The site on this DUF6894 domain-containing protein from Salinarimonas soli posed a mixed chemical problem. Its strands exposed valine and leucine side chains among charged residues and polar backbone groups, so an antibody Fv had to cover nonpolar surface without leaving the neighbouring polar groups unsatisfied. All structures and binding outcomes described here were predicted computationally, not measured.

Target sequence: MCAYRFHCTNGTDLVVDETGHMIELESDLSDRAADVALEVLLRFPITDLSAWLVTVQDGDGRQVDVIGFDELLDLACRKPRVLATFGHGQQEAHAPGA

Starting Fv: VH: DVKLVESGGGLVKPGGSLKLSCAASGFTFSDYFFSWVRQTPEKRLEWVAIIGPILGRTYYSDSVKGRFTISRDNAKNTLYLQMSSLKSEDTAMYYCTRDDVDLLGPKGFDYWGQGTSVTVSS VL: DIQMTQSPASLSASVGETVTITCRASGNINNQLAWYQQKQGKSPQLLVYNANTLEDGVPSRFSGSGSGTQYSLKINSLQPEDFGSYYCQHNFFLLRTFGGGTKLEIK

Computed backbone of the complex, before any changes:
Amino acid sequence: MCAYRFHCTNGTDLVVDETGHMIELESDLSDRAADVALEVLLRFPITDLSAWLVTVQDGDGRQVDVIGFDELLDLACRKPRVLATFGHGQQEAHAPGA
Amino acid sequence: DVKLVESGGGLVKPGGSLKLSCAASGFTFSDYFFSWVRQTPEKRLEWVAIIGPILGRTYYSDSVKGRFTISRDNAKNTLYLQMSSLKSEDTAMYYCTRDDVDLLGPKGFDYWGQGTSVTVSS
Amino acid sequence: DIQMTQSPASLSASVGETVTITCRASGNINNQLAWYQQKQGKSPQLLVYNANTLEDGVPSRFSGSGSGTQYSLKINSLQPEDFGSYYCQHNFFLLRTFGGGTKLEIK
Repeated sequence: MCAYRFHCTNGTDLVVDETGHMIELESDLSDRAADVALEVLLRFPITDLSAWLVTVQDGDGRQVDVIGFDELLDLACRKPRVLATFGHGQQEAHAPGA
Repeated sequence: DVKLVESGGGLVKPGGSLKLSCAASGFTFSDYFFSWVRQTPEKRLEWVAIIGPILGRTYYSDSVKGRFTISRDNAKNTLYLQMSSLKSEDTAMYYCTRDDVDLLGPKGFDYWGQGTSVTVSS
Repeated sequence: DIQMTQSPASLSASVGETVTITCRASGNINNQLAWYQQKQGKSPQLLVYNANTLEDGVPSRFSGSGSGTQYSLKINSLQPEDFGSYYCQHNFFLLRTFGGGTKLEIK
């Protein structure tokens, strides 16, 4: 089980994952990225969805994956799961610059 | 010193197959994203494919999707490009590149090999 | 896909002159743009990333600028080693596209 951070960006604006997520299996990284992307979309008025990515950072600060929001939304539609609701979770450290 | 050395290029007939290799040294191979980039005889540069670390997530240009497969062997510090159903427009110098990615996404190709030449001709 | 239109296709200049090469994207690329230099018979080399950040070891006479869909590479006080080809490339959404290139020749 390792800590990963799931930042969302359009290349200039950044939604920082300040606390990170503990991931037991590396195969779960894509599902967590999808959950983070959905939370960002519900939280912020993003108008150019196709420009947004999740950048995944490991505990050593290295970038280990990059996934487009469009791919993540396709993944979320294929798997039934509880969508995150907007709330006061520990991952809402600050608003994106957009 | 960061070093990328491509091999496996050559002359191949249309419809044929070829597998390119890229040997890497001077850095921790398993930590990095890699891309293949090709340069046509007309000197145009074209990105071909990317592979990430950890999950090995891949993306392809539309011109090669379904015909080419990028892969990596972290134990051998080697990147591969399996090319199939080759066409004359695949004729190019093929470069192995280290793809620099930060928290804002991909930045560019910070190291390039010297290239390996592929010619698709009847 | 976002297309990159690079101009001019070729450019002649003398040592000591200042030149500007431009790239236009068909859609907003949010400063996710790189510039490369390719000298005769060599591999391309990264000069600029994120539109305006110089790669380590690149002389300060190079500068990148622009935003949105319009970007430029400026080379102040050309040196003999600056002649060659220049390419822009966007990094927007993992699907990279290069400009057509600019061949910079000695006048």

Binder residues are marked HC (heavy chain) or LC (light chain), and unmarked residues belong to the target. Numbering is sequential along each chain and follows no antibody scheme.

## Design 1

HC Phe33→Tyr in CDR-H1 was combined with LC Asn31→Arg in CDR-L1. The phenylalanine had lain along target Gln63 to Val66, whereas the asparagine had no stable contact. The substitutions were predicted to reduce affinity. The tyrosine touched only Val66, hydrogen bonding to its backbone, and the arginine reached Thr12. HC Tyr59 and LC Leu94 lost their hold on Val66, so the new hydroxyl may have displaced existing interactions, although neither substitution was isolated.

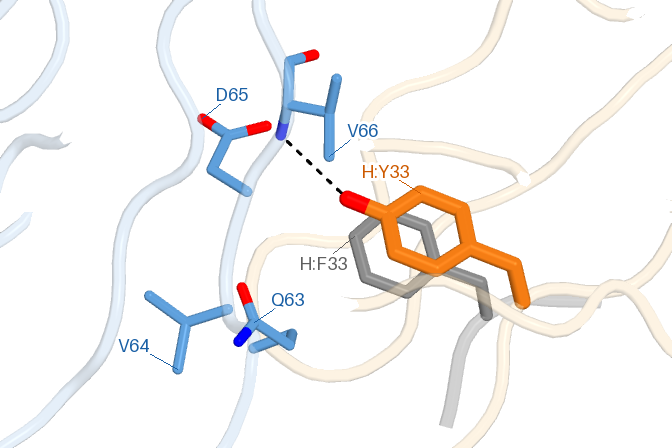
HC Phe33→Tyr beside target Gln63 to Val66, with the old side chain gray, the new one orange and the target residues blue. These views use one predicted model apiece and draw its polar contacts as dashes; the description keeps to bonds found in a majority of the models.

## Design 2

HC Asp31→Trp removed a CDR-H1 salt bridge to Arg62, and HC Tyr59→Ala removed CDR-H2 hydrogen bonds to Glu71 and the Val66 backbone. In the prediction, this binder performed like the starting Fv. The tryptophan rested against Arg62, and the alanine made no lasting contact. New hydrogen bonds to the target backbone, from HC Arg57 to Val66 and from LC Gln32 to Asn10 and Ala51, may have offset the losses. Neither substitution was kept.

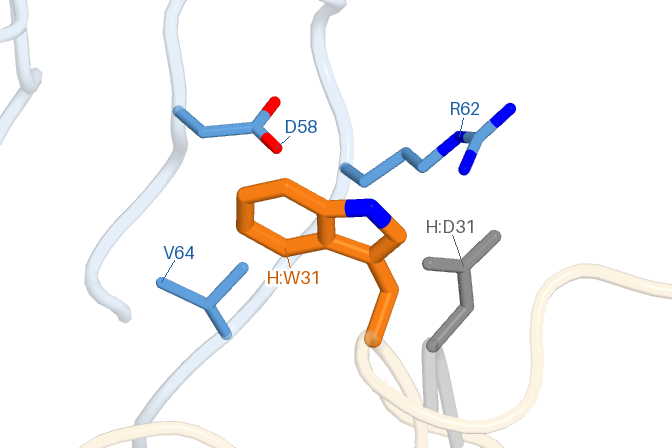
HC Asp31→Trp with target Asp58, Arg62 and Val64.

## Design 3

HC Leu55→Ser shortened a CDR-H2 side chain that had leaned on the helical residues Glu26 and Leu29. Modelling indicated that the interface remained about as strong. The serine only grazed Asp65, suggesting that the helix contact contributed little, but the leucine was retained.

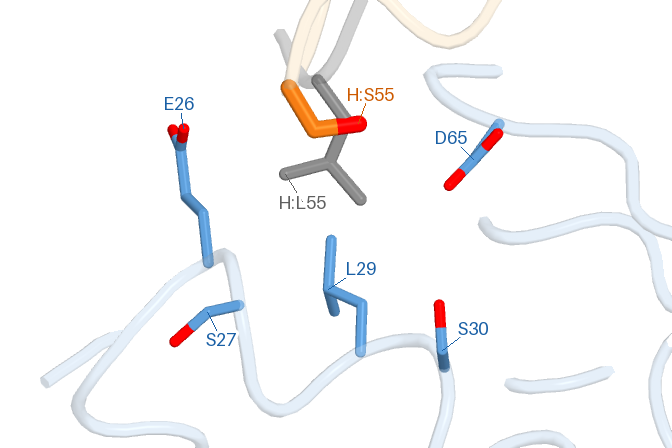
HC Leu55→Ser with target Glu26, Leu29 and Asp65.

## Design 4

HC Phe33→Trp enlarged the ring lying along Gln63 to Val66. The substitution was computed to be favorable for binding, and this became the best design so far. The indole covered Gln63, Val64 and Asp65 and hydrogen bonded to the Gln63 backbone, while the HC Val101 backbone also gained a bond to Gln63. Tryptophan probably suited this strand because it added a donor while preserving most of the ring contact, which tyrosine had not done.

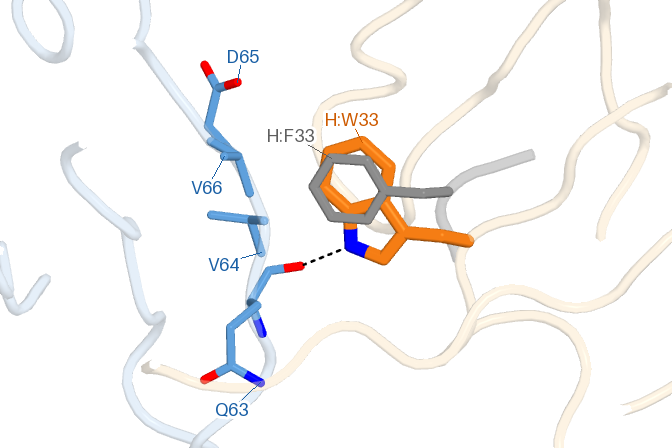
HC Phe33→Trp with target Gln63 to Val66.

## Design 5

On the HC Trp33 background, HC Gly108→Thr altered a CDR-H3 position with no stable target contact. The substitution reduced predicted affinity sharply. The threonine did not engage the target either, and the bond from HC Val101 to Gln63 disappeared. A branched side chain may have disturbed a loop conformation that depended on glycine.

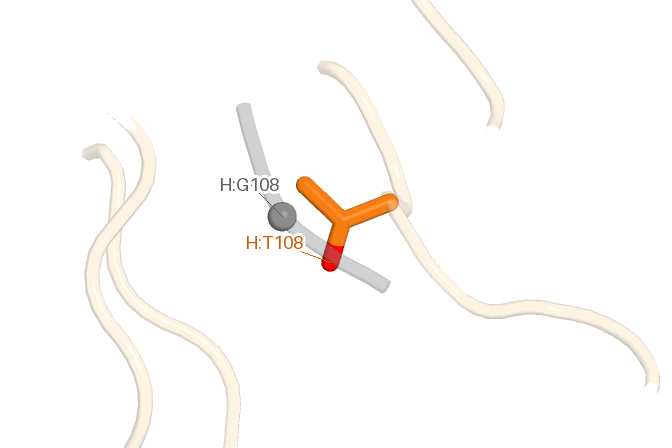
HC Gly108→Thr, with no target residue near enough to draw.

## Design 6

HC Ile54→Gly removed a CDR-H2 side chain touching Arg62 and Val64, and HC Asp110→Glu lengthened a noncontacting CDR-H3 residue. The binder bearing both was predicted to outperform the best design so far, and both were carried forward with HC Trp33. The glycine only brushed Arg62 and Val64, and the glutamate made no stable contact. HC Pro53 now met Arg62, although HC Val101 lost its bond to Gln63. Removing bulk may have let CDR-H2 settle differently, but the gain could not be assigned to either substitution.

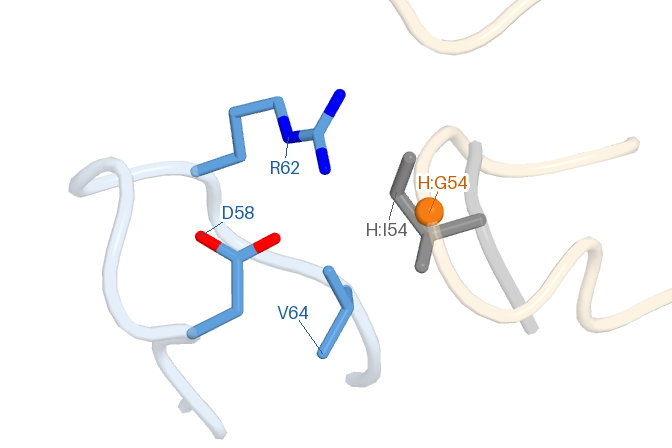
HC Ile54→Gly with target Asp58, Arg62 and Val64.

## Design 7

HC Asp99→Gly and HC Pro106→Ile both fell in CDR-H3, where the aspartate had no lasting target contact and the proline lightly touched Val66. Modelling indicated a greatly weakened interface. The Fv could not be placed reliably on the target, so no contacts were available to explain the loss. A change in loop shape was plausible, since both substitutions relaxed backbone constraints.

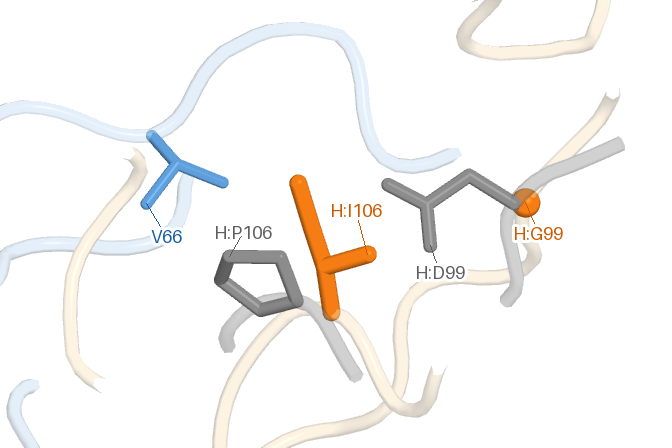
HC Pro106→Ile and HC Asp99→Gly with target Val66.

## Design 8

HC Pro106→Ile, at the glancing contact with Val66, was paired with LC Thr53→Ser at a noncontacting CDR-L2 position. The pair was predicted to be highly unfavorable for binding. Neither new residue engaged the target, HC Leu103 lost its backbone hydrogen bond to Thr55, and HC Leu104 left Gly11. These losses suggested that the proline had helped to position the neighbouring leucines.

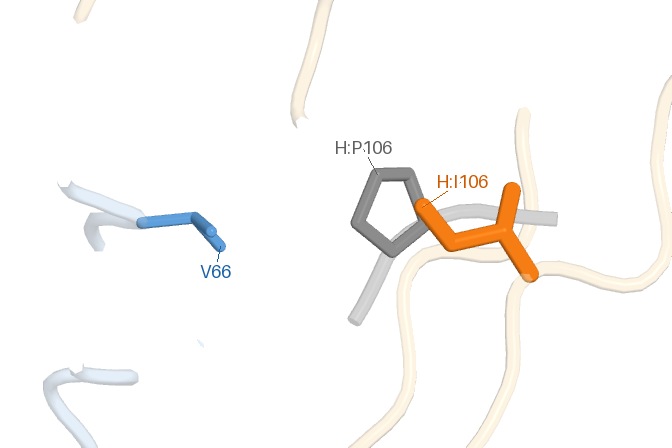
HC Pro106→Ile with target Val66.

## Design 9

HC Gly108→Thr was combined with LC Leu94→Pro in CDR-L3. Only the leucine had made a stable contact, against Val66. The substitutions markedly reduced computed affinity. The Fv shifted, neither new residue held the target, and HC Trp33 exchanged its packing against Gln63 and Val64 for Val66. Either altered loop could have caused the movement.

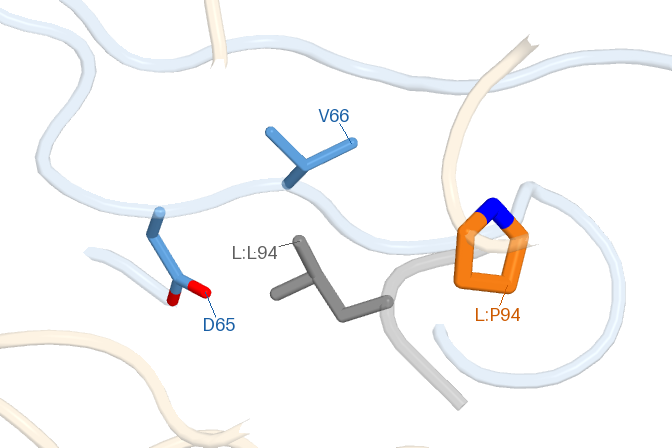
LC Leu94→Pro with target Asp65 and Val66.

## Design 10

HC Gly108→Thr again replaced the noncontacting glycine alone, now in design 6. This binder was predicted to fall far short of the best design so far. The threonine still found no partner, while the hydrogen bonds from HC Leu103 to Thr55 and from HC Tyr59 to Asp65 were lost. The penalty on both backgrounds supported a conformational role for the glycine.

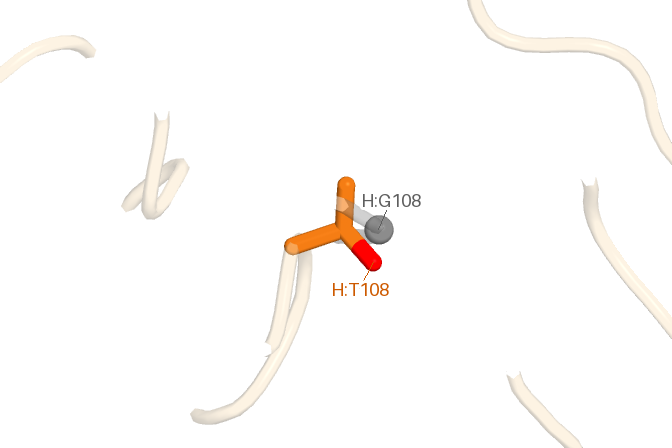
HC Gly108→Thr, with no target residue within drawing range.

## Design 11

HC Pro106→Ile alone replaced the proline that skimmed Val66. The modelled interface was much weaker. The isoleucine made no stable contact, and the hydrogen bonds to Thr55 and Asp65 were lost as in design 10. This substitution was thus sufficient for a large penalty, probably because the proline ring had stiffened CDR-H3.

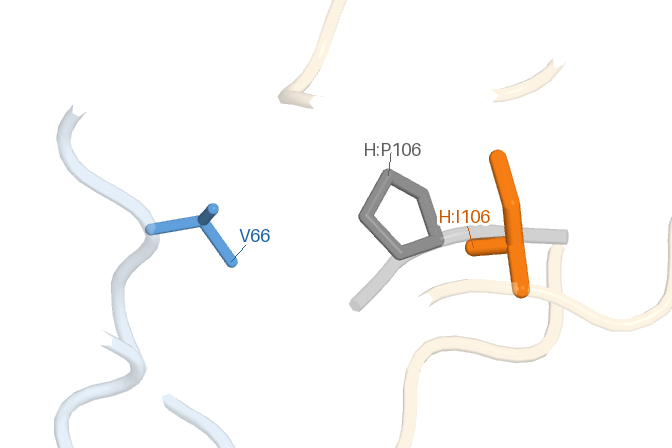
HC Pro106→Ile beside target Val66.

## Design 12

HC Asp99→Gly alone removed a carboxylate that had no stable target partner. It was computed to be strongly unfavorable for binding. As in design 7, no reliable binding orientation emerged. The aspartate may have supported the base of CDR-H3, but target contacts did not explain the result.

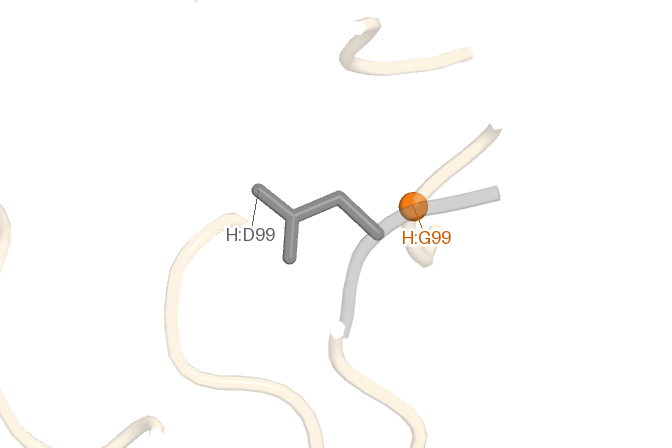
HC Asp99→Gly, with no target residue close enough to show.

## Design 13

HC Leu104→Gln placed an amide where a CDR-H3 leucine had covered Gly11 and Leu14. The substitution was predicted to reduce affinity severely. The complex could not be modelled with confidence. A polar group of similar size was probably a poor match for this nonpolar patch of target loop.

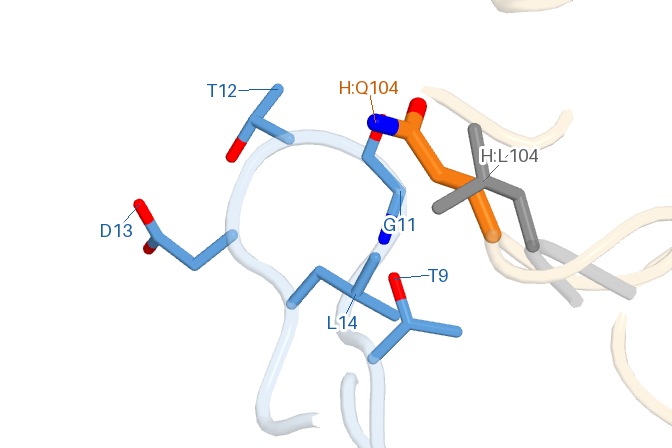
HC Leu104→Gln with target Thr9, Gly11 and Leu14.

## Design 14

HC Gly105→Asn added a side chain where CDR-H3 passed lightly over Thr9, Leu53 and Thr55. In the prediction, this binder greatly underperformed the best design so far. The asparagine formed no lasting contact, HC Leu103 touched Thr55 but lost its hydrogen bond, and HC Val101 and HC Leu104 left Gln63 and Gly11, respectively. There appeared to be little room against the strands.

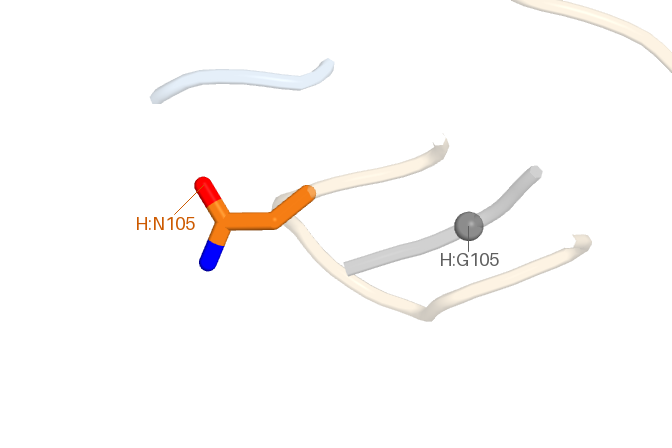
HC Gly105→Asn, with the old binder overlaid on the new pose and no target residue near enough to draw.

## Design 15

HC Gly105→Met put a flexible, nonpolar side chain at the same position over Thr9, Leu53 and Thr55. Modelling indicated a far weaker interface. The methionine did not engage the target, the hydrogen bond to Thr55 was again lost, and HC Leu104 parted from Leu14. The similar results with asparagine and methionine implicated size or backbone geometry more than polarity.

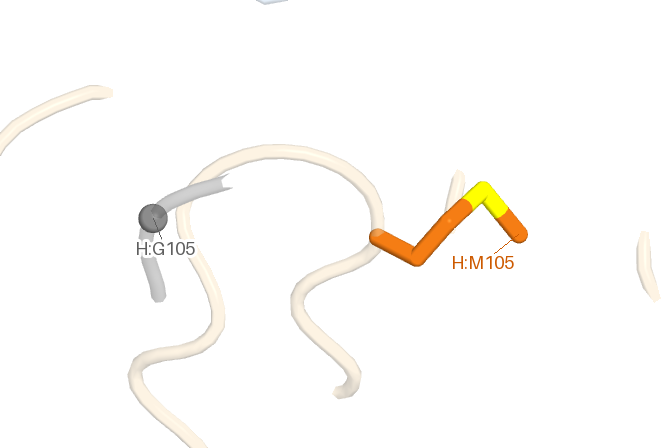
HC Gly105→Met, with the old binder superposed on the new pose and no target residue within drawing range.

## Design 16

HC Pro106→Ile and LC Leu94→Pro replaced two neighbours of Val66, the first grazing it and the second resting against it. The pair was predicted to be unfavorable for binding. Neither new residue held the target, and the Fv shifted. HC Trp33 traded its bond to the Gln63 backbone for one to the side chain, and HC Leu55 formed a backbone-to-backbone bond with Val64. This rearrangement may explain why the penalty was smaller than for HC Pro106→Ile alone.

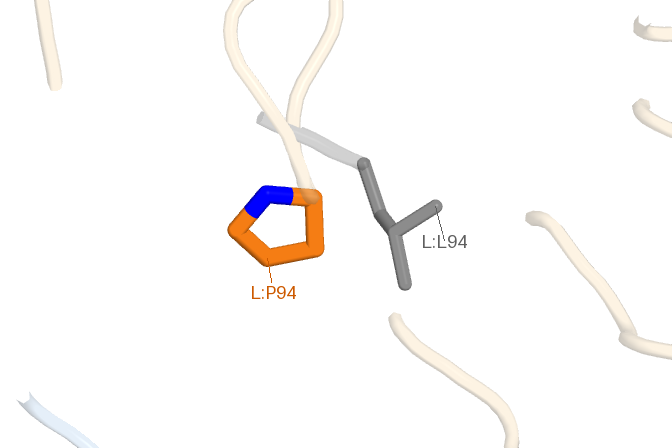
LC Leu94→Pro, with the old binder overlaid on the new pose and no target residue close enough to show.

## Final design and site preferences

Design 6, carrying HC Phe33→Trp, HC Ile54→Gly and HC Asp110→Glu, was the best overall. It was predicted to bind better than the starting Fv, and its interface was modelled with moderate confidence.

Final Fv: VH: DVKLVESGGGLVKPGGSLKLSCAASGFTFSDYWFSWVRQTPEKRLEWVAIIGPGLGRTYYSDSVKGRFTISRDNAKNTLYLQMSSLKSEDTAMYYCTRDDVDLLGPKGFEYWGQGTSVTVSS VL: DIQMTQSPASLSASVGETVTITCRASGNINNQLAWYQQKQGKSPQLLVYNANTLEDGVPSRFSGSGSGTQYSLKINSLQPEDFGSYYCQHNFFLLRTFGGGTKLEIK

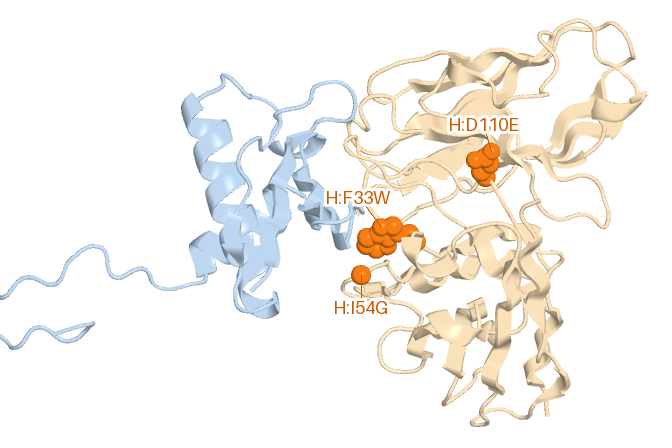
The final complex, with the target pale blue, the binder pale orange and the side chains that differ from the start as orange spheres.

The predictions favored a large aromatic hydrogen-bond donor at HC position 33, along target Gln63 to Asp65, and nonpolar CDR-H3 side chains over Gly11 and Leu14, with the HC Leu103 backbone bonded to Thr55. LC Phe92, LC Phe93 and LC Leu94 completed the nonpolar cover around Leu53 and Val66, and HC Arg57 paired with Asp65, although none of these was varied alone. HC Gly54 and HC Glu110 were favored as a pair. Serine was tolerated at HC position 55, as were the joint substitutions at HC positions 31 and 59.

The predictions argued against a polar replacement for HC Leu104, against added side chains at HC Gly105 or HC Gly108, and against losing HC Asp99 or HC Pro106. The last four residues made little or no contact with the target, but probably held CDR-H3 in the shape that this surface required.